Q: How does a small protein grip a surface where greasy side chains lie among amides and charges of both signs? That is the problem posed by this site on a SEC-C motif-containing protein from Bacillota.

The target is: MSQLTQYIIALSNLYGMVYKDKVLEVYNSQNKVQVNLSDIEELLTSPPEELETAFIYPHQDYFVHETILESDDFDLLLIKKGDKPYYVPNKNELLNYLDEAYFERTNEYTALLNYVKKNFFRNDDEKAEWLCEDIQGRCQFGAGIQTILETFNDRGISFCDLEQVNEVTQLIIDLSNNIRIWENNGFTPHEIFERFEKIHLRPLPDKPFDFNTSNARDINTRQKIGRNDPCPCGSGKKYKKCCLGKDYNQL

The starting minibinder is: MKEYKLVNRRPNRDEEILKEAREWLKEYIEKKIEEGDEDFDIDEFREFIEDYGDEYGYDFEVFEV

Folding the sequences together gives this model.
Amino acid sequence: MSQLTQYIIALSNLYGMVYKDKVLEVYNSQNKVQVNLSDIEELLTSPPEELETAFIYPHQDYFVHETILESDDFDLLLIKKGDKPYYVPNKNELLNYLDEAYFERTNEYTALLNYVKKNFFRNDDEKAEWLCEDIQGRCQFGAGIQTILETFNDRGISFCDLEQVNEVTQLIIDLSNNIRIWENNGFTPHEIFERFEKIHLRPLPDKPFDFNTSNARDINTRQKIGRNDPCPCGSGKKYKKCCLGKDYNQL
Amino acid sequence: MKEYKLVNRRPNRDEEILKEAREWLKEYIEKKIEEGDEDFDIDEFREFIEDYGDEYGYDFEVFEV
């Protein structure tokens, strides 16, 4: 397997999908022996078997993880990525992403794992790891808290009281905010918030709703697709979980 | 009686705004019980609070425990 193919696999796993020019930029920034764009374009036209084995396919001059194509999420993810900067780790760390199962073992992951070992799987580290790796993956792909808590129930875990639910919920939130996600071009939600966005949050109204009129949000939103409406892309997801914030260029 | 929780999934840590949103959840549930609507649909509140959160840079989630 060529080193260029290794980079394509690693970058596709880190970003979900990667444009040919970005492959060129990252590869040439980290290697003395340079490649040119035609070398990468050849791999789009005649992909080596290693890309298919890694579930990575050419699409519109991108290398794209199969999950994105199967879900028909290419255009949505492109919009969500927008003009965000790319997280580019050093070469040694980048090449860890050759393994599609690789993720950073953050302090937040370790905290969750220790909690699970102590409270649920005291003598079965393999089950604890399996659960936490499942939770990690679900957080990476935007699963809601309720769905993630159901993962515990699916593994035979019942929470003993509301305090335990709160503790696990907070561990999941902290983990989720420190996972590298495709929508952020490999940055974590925490890094995006702290480095690139600090939104000034407006106070919520003192009495925010009367359910006789609650379906009438602010009057200016009546003319738009509701955030909780089915997404117009046909995915079956809520608009806010799918296409919210897109610039729709209709011809 | 079902019990519901509200959390903020974004990194912003303004505890006062989260506390206010939780008070609104309690007020909503108390109003529905007072009206005798034991089969109320939490989705009305969920949709409202998640939409308002999105406008103000929060990612609220309401879920059943």
């Amino acid at each position: 397997m060529s080193q260029l193919t290794q980079y394509i696999i690693a970058l596709s796993n880190l970003y979900g999908m990667v444009y040919k020019d970005k492959v060129l930029e990252v590869y040439n920034s980290q290697n003395k022996v340079q490649v040119n764009l035609s070398d990468i374009e050849e791999l789009l036209t005649s992909p080596p078997e290693e890309l298919e084995t890694a579930f990575i396919y050419p699409h519109q001059d991108y290398f794209v993880h199969e999950t994105i194509l199967e879900s028909d999420d290419f255009d949505l993810l492109l919009i969500k990525k927008g003009d965000k900067p790319y997280y580019v780790p050093n070469k040694n760390e980048l090449l860890n992403y050759l393994d599609e199962a690789y993720f950073e073992r953050t302090n937040e992951y370790t905290a969750l794992l220790n909690y699970v070992k102590k409270n649920f799987f005291r003598n079965d580290d393999e089950k604890a790891e399996w659960l936490c790796e499942d939770i990690q993956g679900r957080c990476q792909f935007g699963a809601g808290i309720q769905t993630i808590l159901e993962t515990f129930n699916d593994r035979g875990i019942s929470f003993c009281d509301l305090e335990q639910v709160n503790e696990v919920t907070q561990l999941i939130i902290d983990l989720s905010n420190n996972i590298r996600i495709w929508e952020n071009n490999g940055f974590t939600p925490h890094e995006i918030f702290e480095r690139f966005e600090k939104i000034h949050l407006r106070p919520l109204p003192d009495k925010p709703f009367d359910f006789n009129t609650s379906n009438a949000r602010d009057i200016n939103t009546r003319q738009k697709i509701g955030r909780n409406d089915p997404c117009p892309c046909g995915s079956g997801k809520k608009y806010k979980k799918c296409c919210l914030g897109k610039d729709y260029n209709q011809l | 009686m079902k019990e519901y929780k509200l959390v903020n999934r974004r990194p912003n840590r303004d505890e006062e705004i989260l506390k206010e949103a939780r008070e609104w959840l309690k007020e909503y549930i108390e109003k529905k019980i007072e009206e005798g609507d034991e089969d109320f649909d939490i989705d009305e509140f969920r949709e409202f609070i998640e939409d308002y959160g999105d406008e103000y840079g929060y990612d609220f989630e309401v879920f059943e425990v």

A: It has to cover nonpolar surface while compensating the polar groups it takes out of water. Every binding outcome here, like every structure, comes from prediction rather than measurement. The binder has 65 residues, so any higher residue number belongs to the target.

Q: The first design has Y to E at position 56 and F to V at position 60. Y56 lies against the target's R202 and L204, while F60 has no regular partner. What happens?

A: Predicted affinity falls, so the starting design stays. E56 forms a salt bridge with R202 but leaves L204, and the binder shifts. Losing either aromatic ring could be responsible.

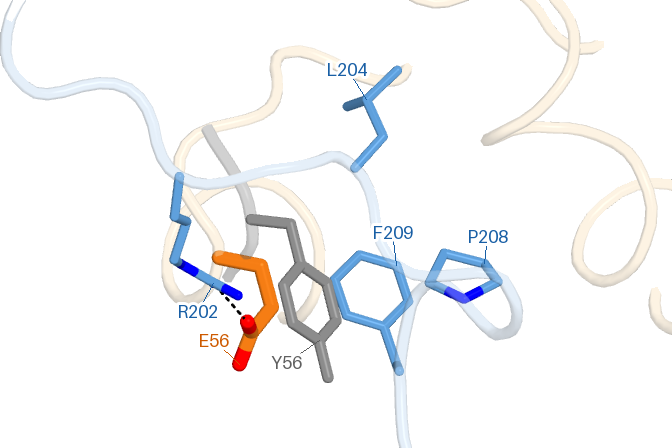
Y to E at position 56 near R202 and L204, with the old side chain gray, the new one orange and target residues blue. In every panel, a dashed line is a polar contact in that particular model; the text counts only contacts that most of the models share.

Q: What about K to A at position 5 with Y to K at position 58? K5 hydrogen-bonds to the target's N166, and Y58 makes no lasting contact.

A: This is predicted to bind more tightly and becomes the best design so far. A5 only grazes L162, V165 and N166, but the binder's R22 now meets N166, R13 reaches Q170 and F63 reaches V165. Trimming the lysine may make room, though neither mutation is tested alone.

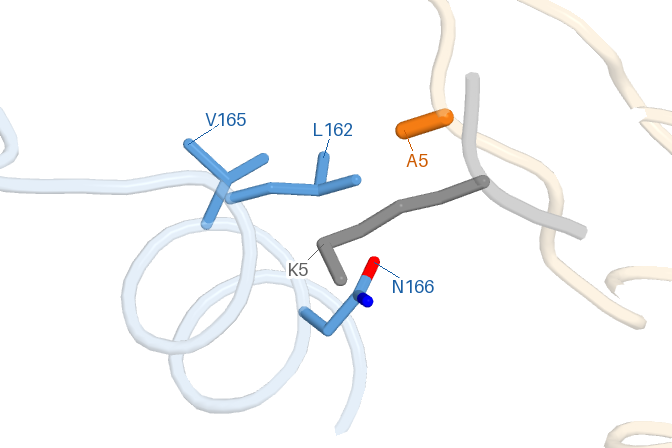
K to A at position 5, beside target L162, V165 and N166.

Q: Building on that, take Y to W at position 28 and G to F at position 57. Y28 rests on the target's F211, and G57 brushes L201.

A: The calculation strongly disfavors the pair. No reliable bound arrangement emerges, so contacts cannot explain the loss. Either larger side chain might be hard to fit.

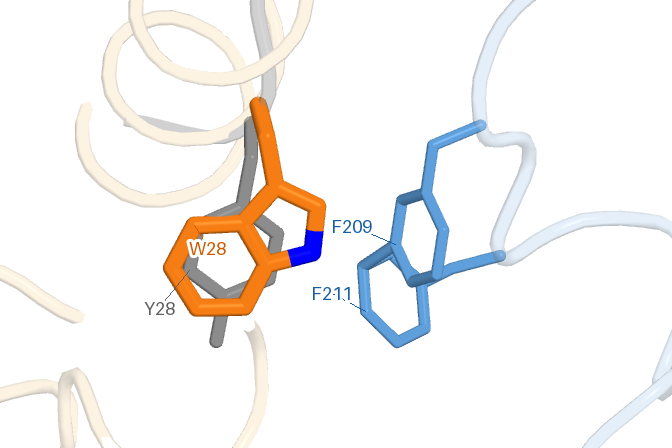
Y to W at position 28, overlaid on the earlier design's pose near target F209 and F211.

Q: And Y to F at position 52 with K to Y at position 58? Y52 sits against the target's P205, while K58 has no consistent partner.

A: Predicted binding is about the same, and neither mutation is kept. F52 only skims L204 and P205, and Y58 skims L204, so a small loss may offset a small gain.

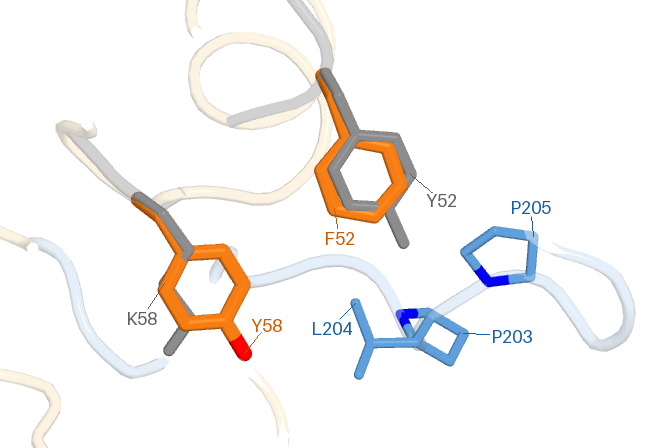
Y to F at position 52 and K to Y at position 58, by target P203, L204 and P205.

Q: What of R to N at position 22 and D to E at position 51, one in each helix? R22 contacts the target's N166, and D51 forms a salt bridge with R222.

A: Predicted affinity falls sharply. E51 keeps the bridge, but N22 loses N166, the binder shifts, and F63 leaves V165 and T169. Asparagine may be too short to replace arginine, though the longer acid could also contribute.

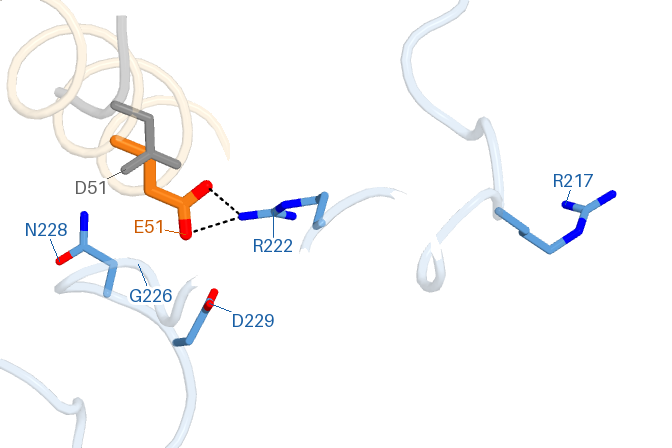
D to E at position 51, with target R217, R222 and D229.

Q: Suppose the mutations are D to S at position 51, again R222's partner, and V to S at position 65, which touches the target's V165?

A: That design is predicted to bind more weakly. S51 loses the salt bridge, and the binder's E47 comes near the like-charged D229. S65 still meets V165, but with a polar group. Either change could cost something.

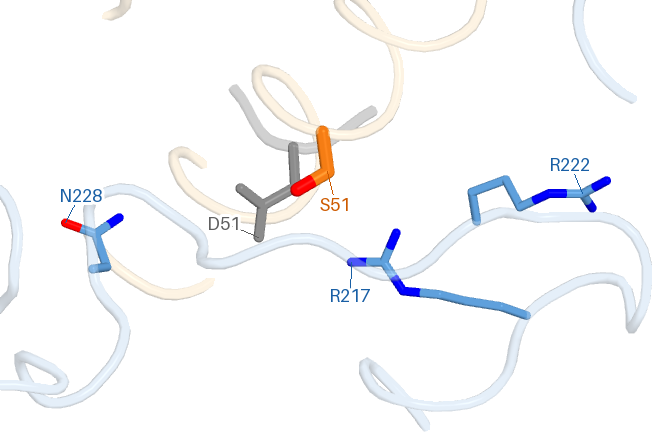
D to S at position 51, with target R217, R222 and N228.

Q: In the loop after the first strand, what about P to I at position 11 and R to I at position 13? P11 nestles against the target's N177, H190 and F193, while R13 touches Q170 and pairs with D174.

A: Predicted binding is far weaker, and the binder cannot be placed with confidence. Proline restrains the backbone and arginine supplies a charge partner, so removing both plausibly unsettles the loop.

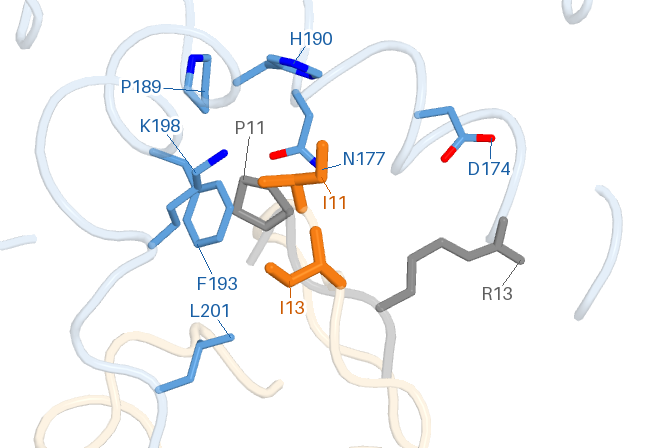
P to I at position 11 and R to I at position 13, near target D174, N177, H190 and F193.

Q: How does R to H at position 10 fare alone? R10 leans on the target's F193 and makes a salt bridge with E197.

A: Predicted affinity rises, making this the best design so far. H10 keeps F193 and gives up the bridge, while the binder's R9 gains I173 and P11 gains P189. The compact ring seems to let the loop seat more closely.

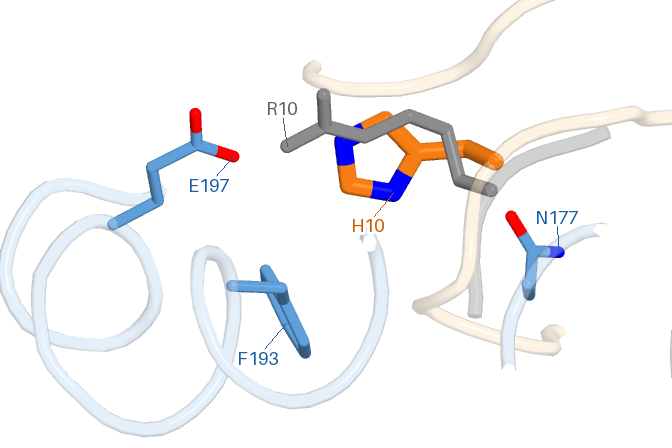
R to H at position 10, among target N177, F193 and E197.

Q: Then consider H to R at position 10 with N to E at position 12. Both H10 and N12 touch the target's F193.

A: The calculation disfavors it. R10 regains E197 and E12 stays on F193, but the binder moves, R9 loses I145 and I173, and P11 loses P189. This fits arginine seating the loop less well, although E12 may share the blame.

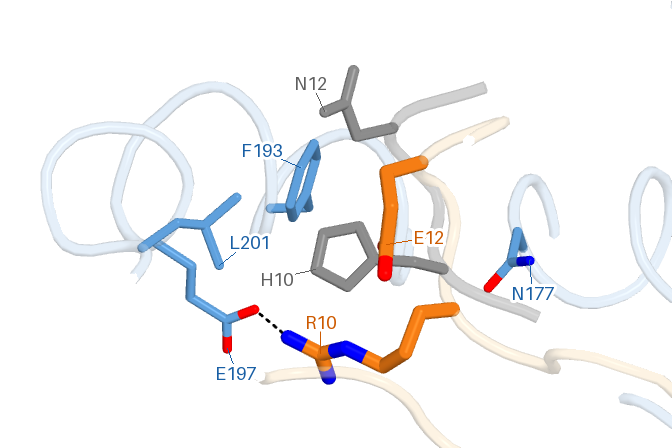
H to R at position 10 and N to E at position 12, near target F193, E197 and L201.

Q: What comes of R to E at position 9 with K to Y at position 58? R9 lies on the target's I145 and I173, hydrogen-bonds through its backbone to N177, and sits near the positive K238. K58 grazes L204.

A: Predicted binding is stronger, and this is now the best design so far. E9 keeps those contacts and forms a salt bridge with K238. Y58 settles on L204, and the binder's E55 and Y56 lie against R202, though a few contacts elsewhere go. Both relief of repulsion and better cover of L204 could help.

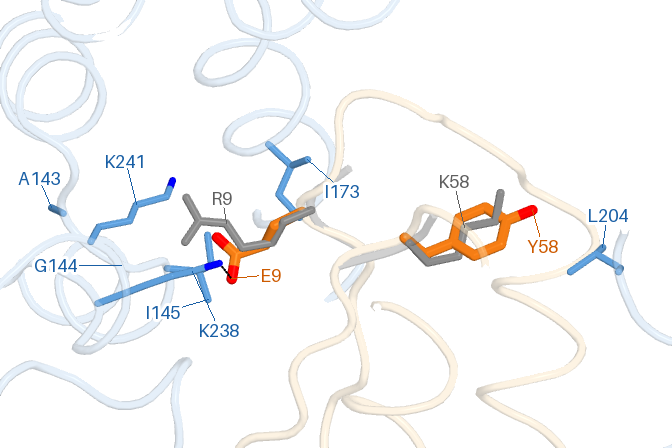
R to E at position 9 and K to Y at position 58, with target I145, I173, L204 and K238.

Q: From there, take R to N at position 22 and F to Y at position 45. R22 hydrogen-bonds to the target's N166, and F45 rests against F211.

A: It is predicted to bind much more weakly. Neither new residue holds a contact, and the binder also loses the R13 bridge to D174, F48's contact with F209 and E61's bond to Q146. Both designs with N22 fare badly, which suggests that arginine's reach matters without isolating it.

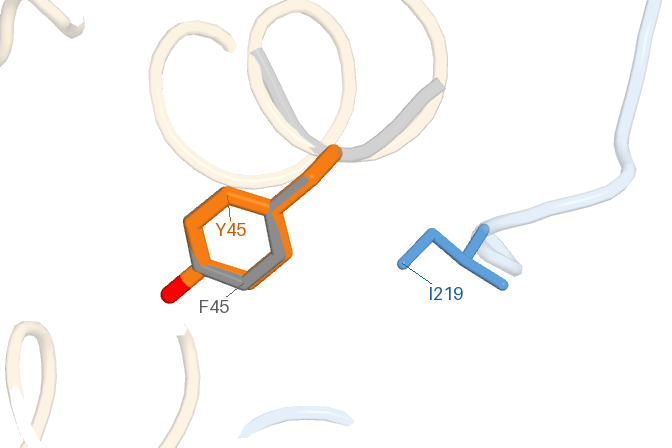
F to Y at position 45 near target I219, with the old binder overlaid on the new pose.

Q: How about E to Q at position 9 and E to M at position 50? E9 pairs with the target's K238, and E50 hardly reaches N228.

A: Predicted affinity is essentially unchanged, so neither is adopted. The binder shifts, Q9 keeps I173 and N177 but loses I145 and the bridge, and M50 lies against N228. Avoiding a positive charge at position 9 may matter more than the bridge itself, unless methionine compensates.

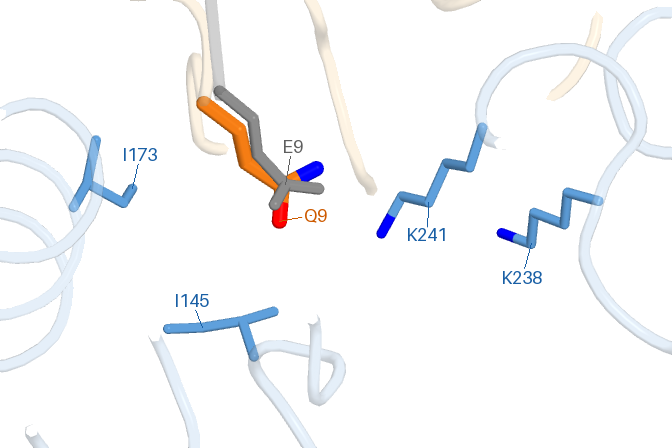
E to Q at position 9, with target I145, I173, K238 and K241.

Q: And K to N at position 31, where the lysine touches the target's N212?

A: The calculation has no real preference, and K31 stays. N31 makes no lasting contact, which suggests that the one with N212 is worth little.

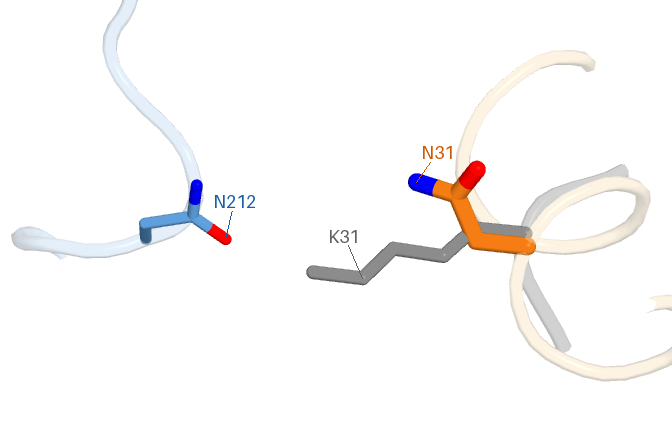
K to N at position 31, beside target N212.

Q: What about H to R at position 10 with N to I at position 12, where both old residues meet the target's F193?

A: Predicted affinity falls steeply. Both new residues touch F193, R10 bridges to E197 and I12 adds L201. However, the binder's V7 loses T169, E9 loses I145 and P11 loses P189. The local gains apparently come at the expense of the loop's overall fit.

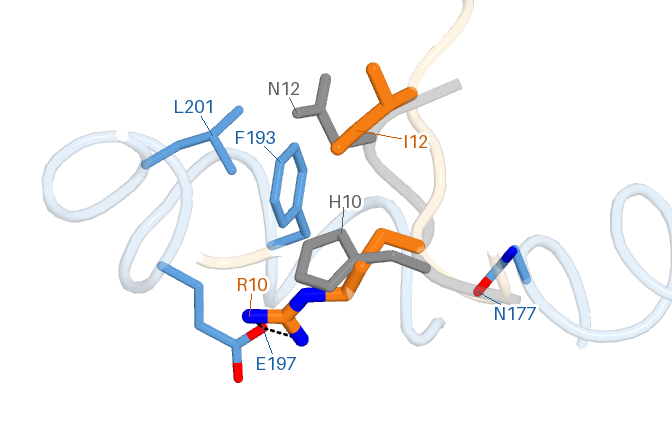
H to R at position 10 and N to I at position 12, near target F193, E197 and L201.

Q: What does N to Y at position 12 do alone, at that same contact with F193?

A: Predicted binding is weaker. Y12 touches both F193 and L201, and R13 gains Q170, but again V7 loses T169 and E9 loses I145. A bulky residue here probably levers the neighboring stretch out of place.

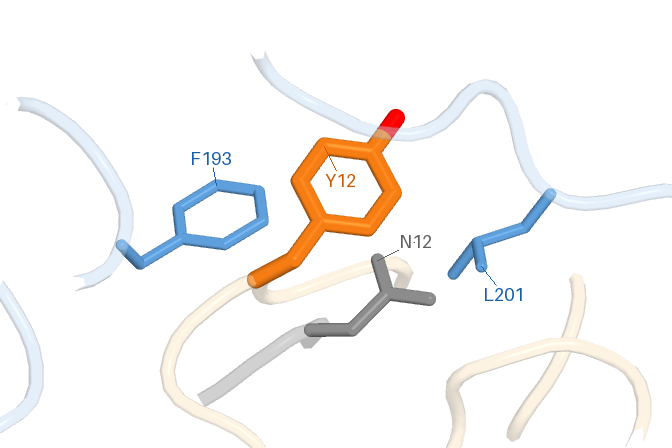
N to Y at position 12, with target F193 and L201.

Q: Near the binder's N terminus, what about E to K at position 3? E3 only brushes the target's L162.

A: Predicted affinity holds about level, and E3 is retained. K3 finds no regular partner, so charge seems unimportant at this edge.

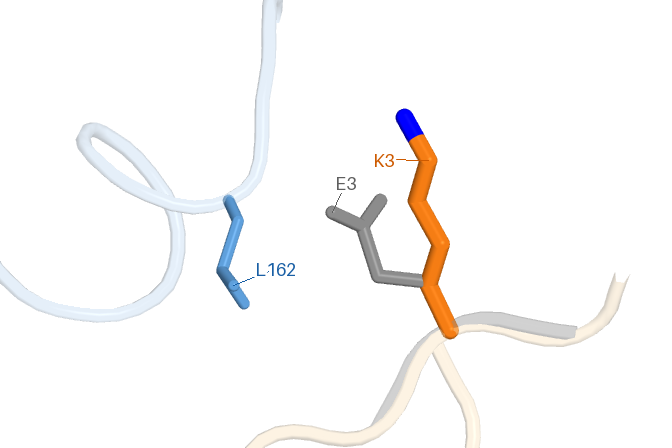
E to K at position 3, near target L162.

Q: Consider N to D at position 12 and F to W at position 63. N12 touches the target's F193, and F63 sits among I145, Q146, L149 and V165.

A: This is heavily disfavored by the calculation. D12 keeps F193, while W63 keeps its neighbors except V165. The binder's E61 gains a bridge to K238, but E9 loses I145, R22 its hydrogen bond to N166, and E55 its close fit against R202. The larger ring, the new charge or both may be at fault.

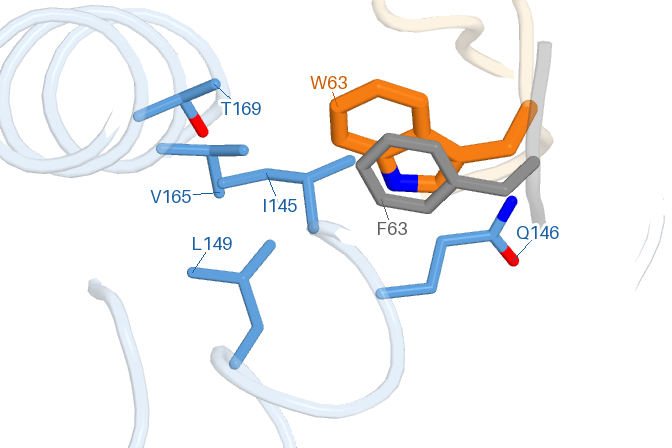
F to W at position 63, among target I145, Q146, L149 and V165.

Q: And L to Y at position 6 with D to N at position 41? L6 grazes the target's N166, and D41 has no stable contact with the target.

A: The design is predicted to bind far more weakly, and no dependable pose emerges. The sparse contacts of the old residues do not explain that, though an effect on the binder's own fold is possible.

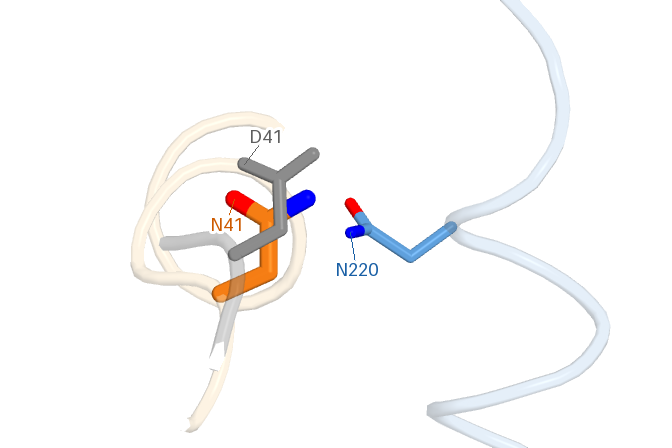
D to N at position 41, near target N220.

Q: Which design comes out best overall?

A: The one carrying K to A at position 5, R to E at position 9 and R to H at position 10, with position 58 back to its original tyrosine. It is predicted to bind far more tightly than the start, and its interface is modelled with confidence.

Its sequence is: MKEYALVNEHPNRDEEILKEAREWLKEYIEKKIEEGDEDFDIDEFREFIEDYGDEYGYDFEVFEV

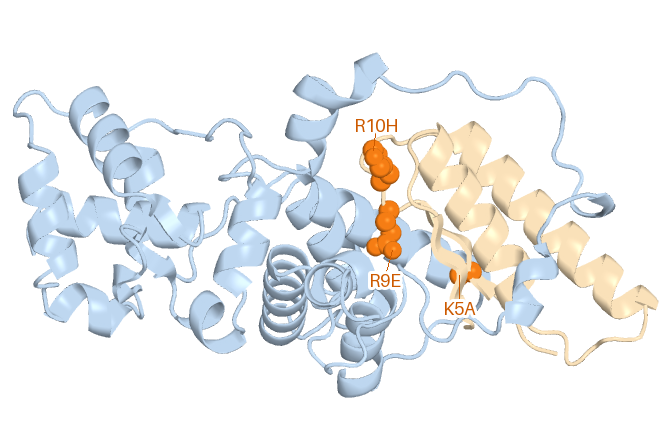
The whole final complex, with the target pale blue, the binder pale orange and side chains that differ from the start as orange spheres.

Q: So what does this target want from a binder?

A: The predictions favor a closely seated loop at positions 9 to 13. That means glutamate, or perhaps glutamine, at 9 near the target's K238, histidine at 10 and a small, neutral asparagine at 12 against F193. The favored designs also keep P11 against H190 and F193, and R13 facing D174.

Around the loop, they keep nonpolar side chains on nonpolar patches: V7 on the target's I173, F63 on I145, L149 and V165, tyrosines 52, 56 and 58 around L204, and Y28, F45 and F48 around F211. Small A5 and long R22 suit the region near N166, while the binder's D54, E55 and D59 meet the target's arginines and lysines. Positions 3 and 31 look tolerant.

The predictions argue against arginine at 10, bulk at 12 and probably a positive charge at 9. Shortening R22, replacing P11 and R13, or enlarging the residues at 6, 28, 45, 57 or 63 also looks risky, though that evidence comes only from paired mutations. An added salt bridge or contact tends not to be favored when the loop loses its fit against I145, I173 or P189.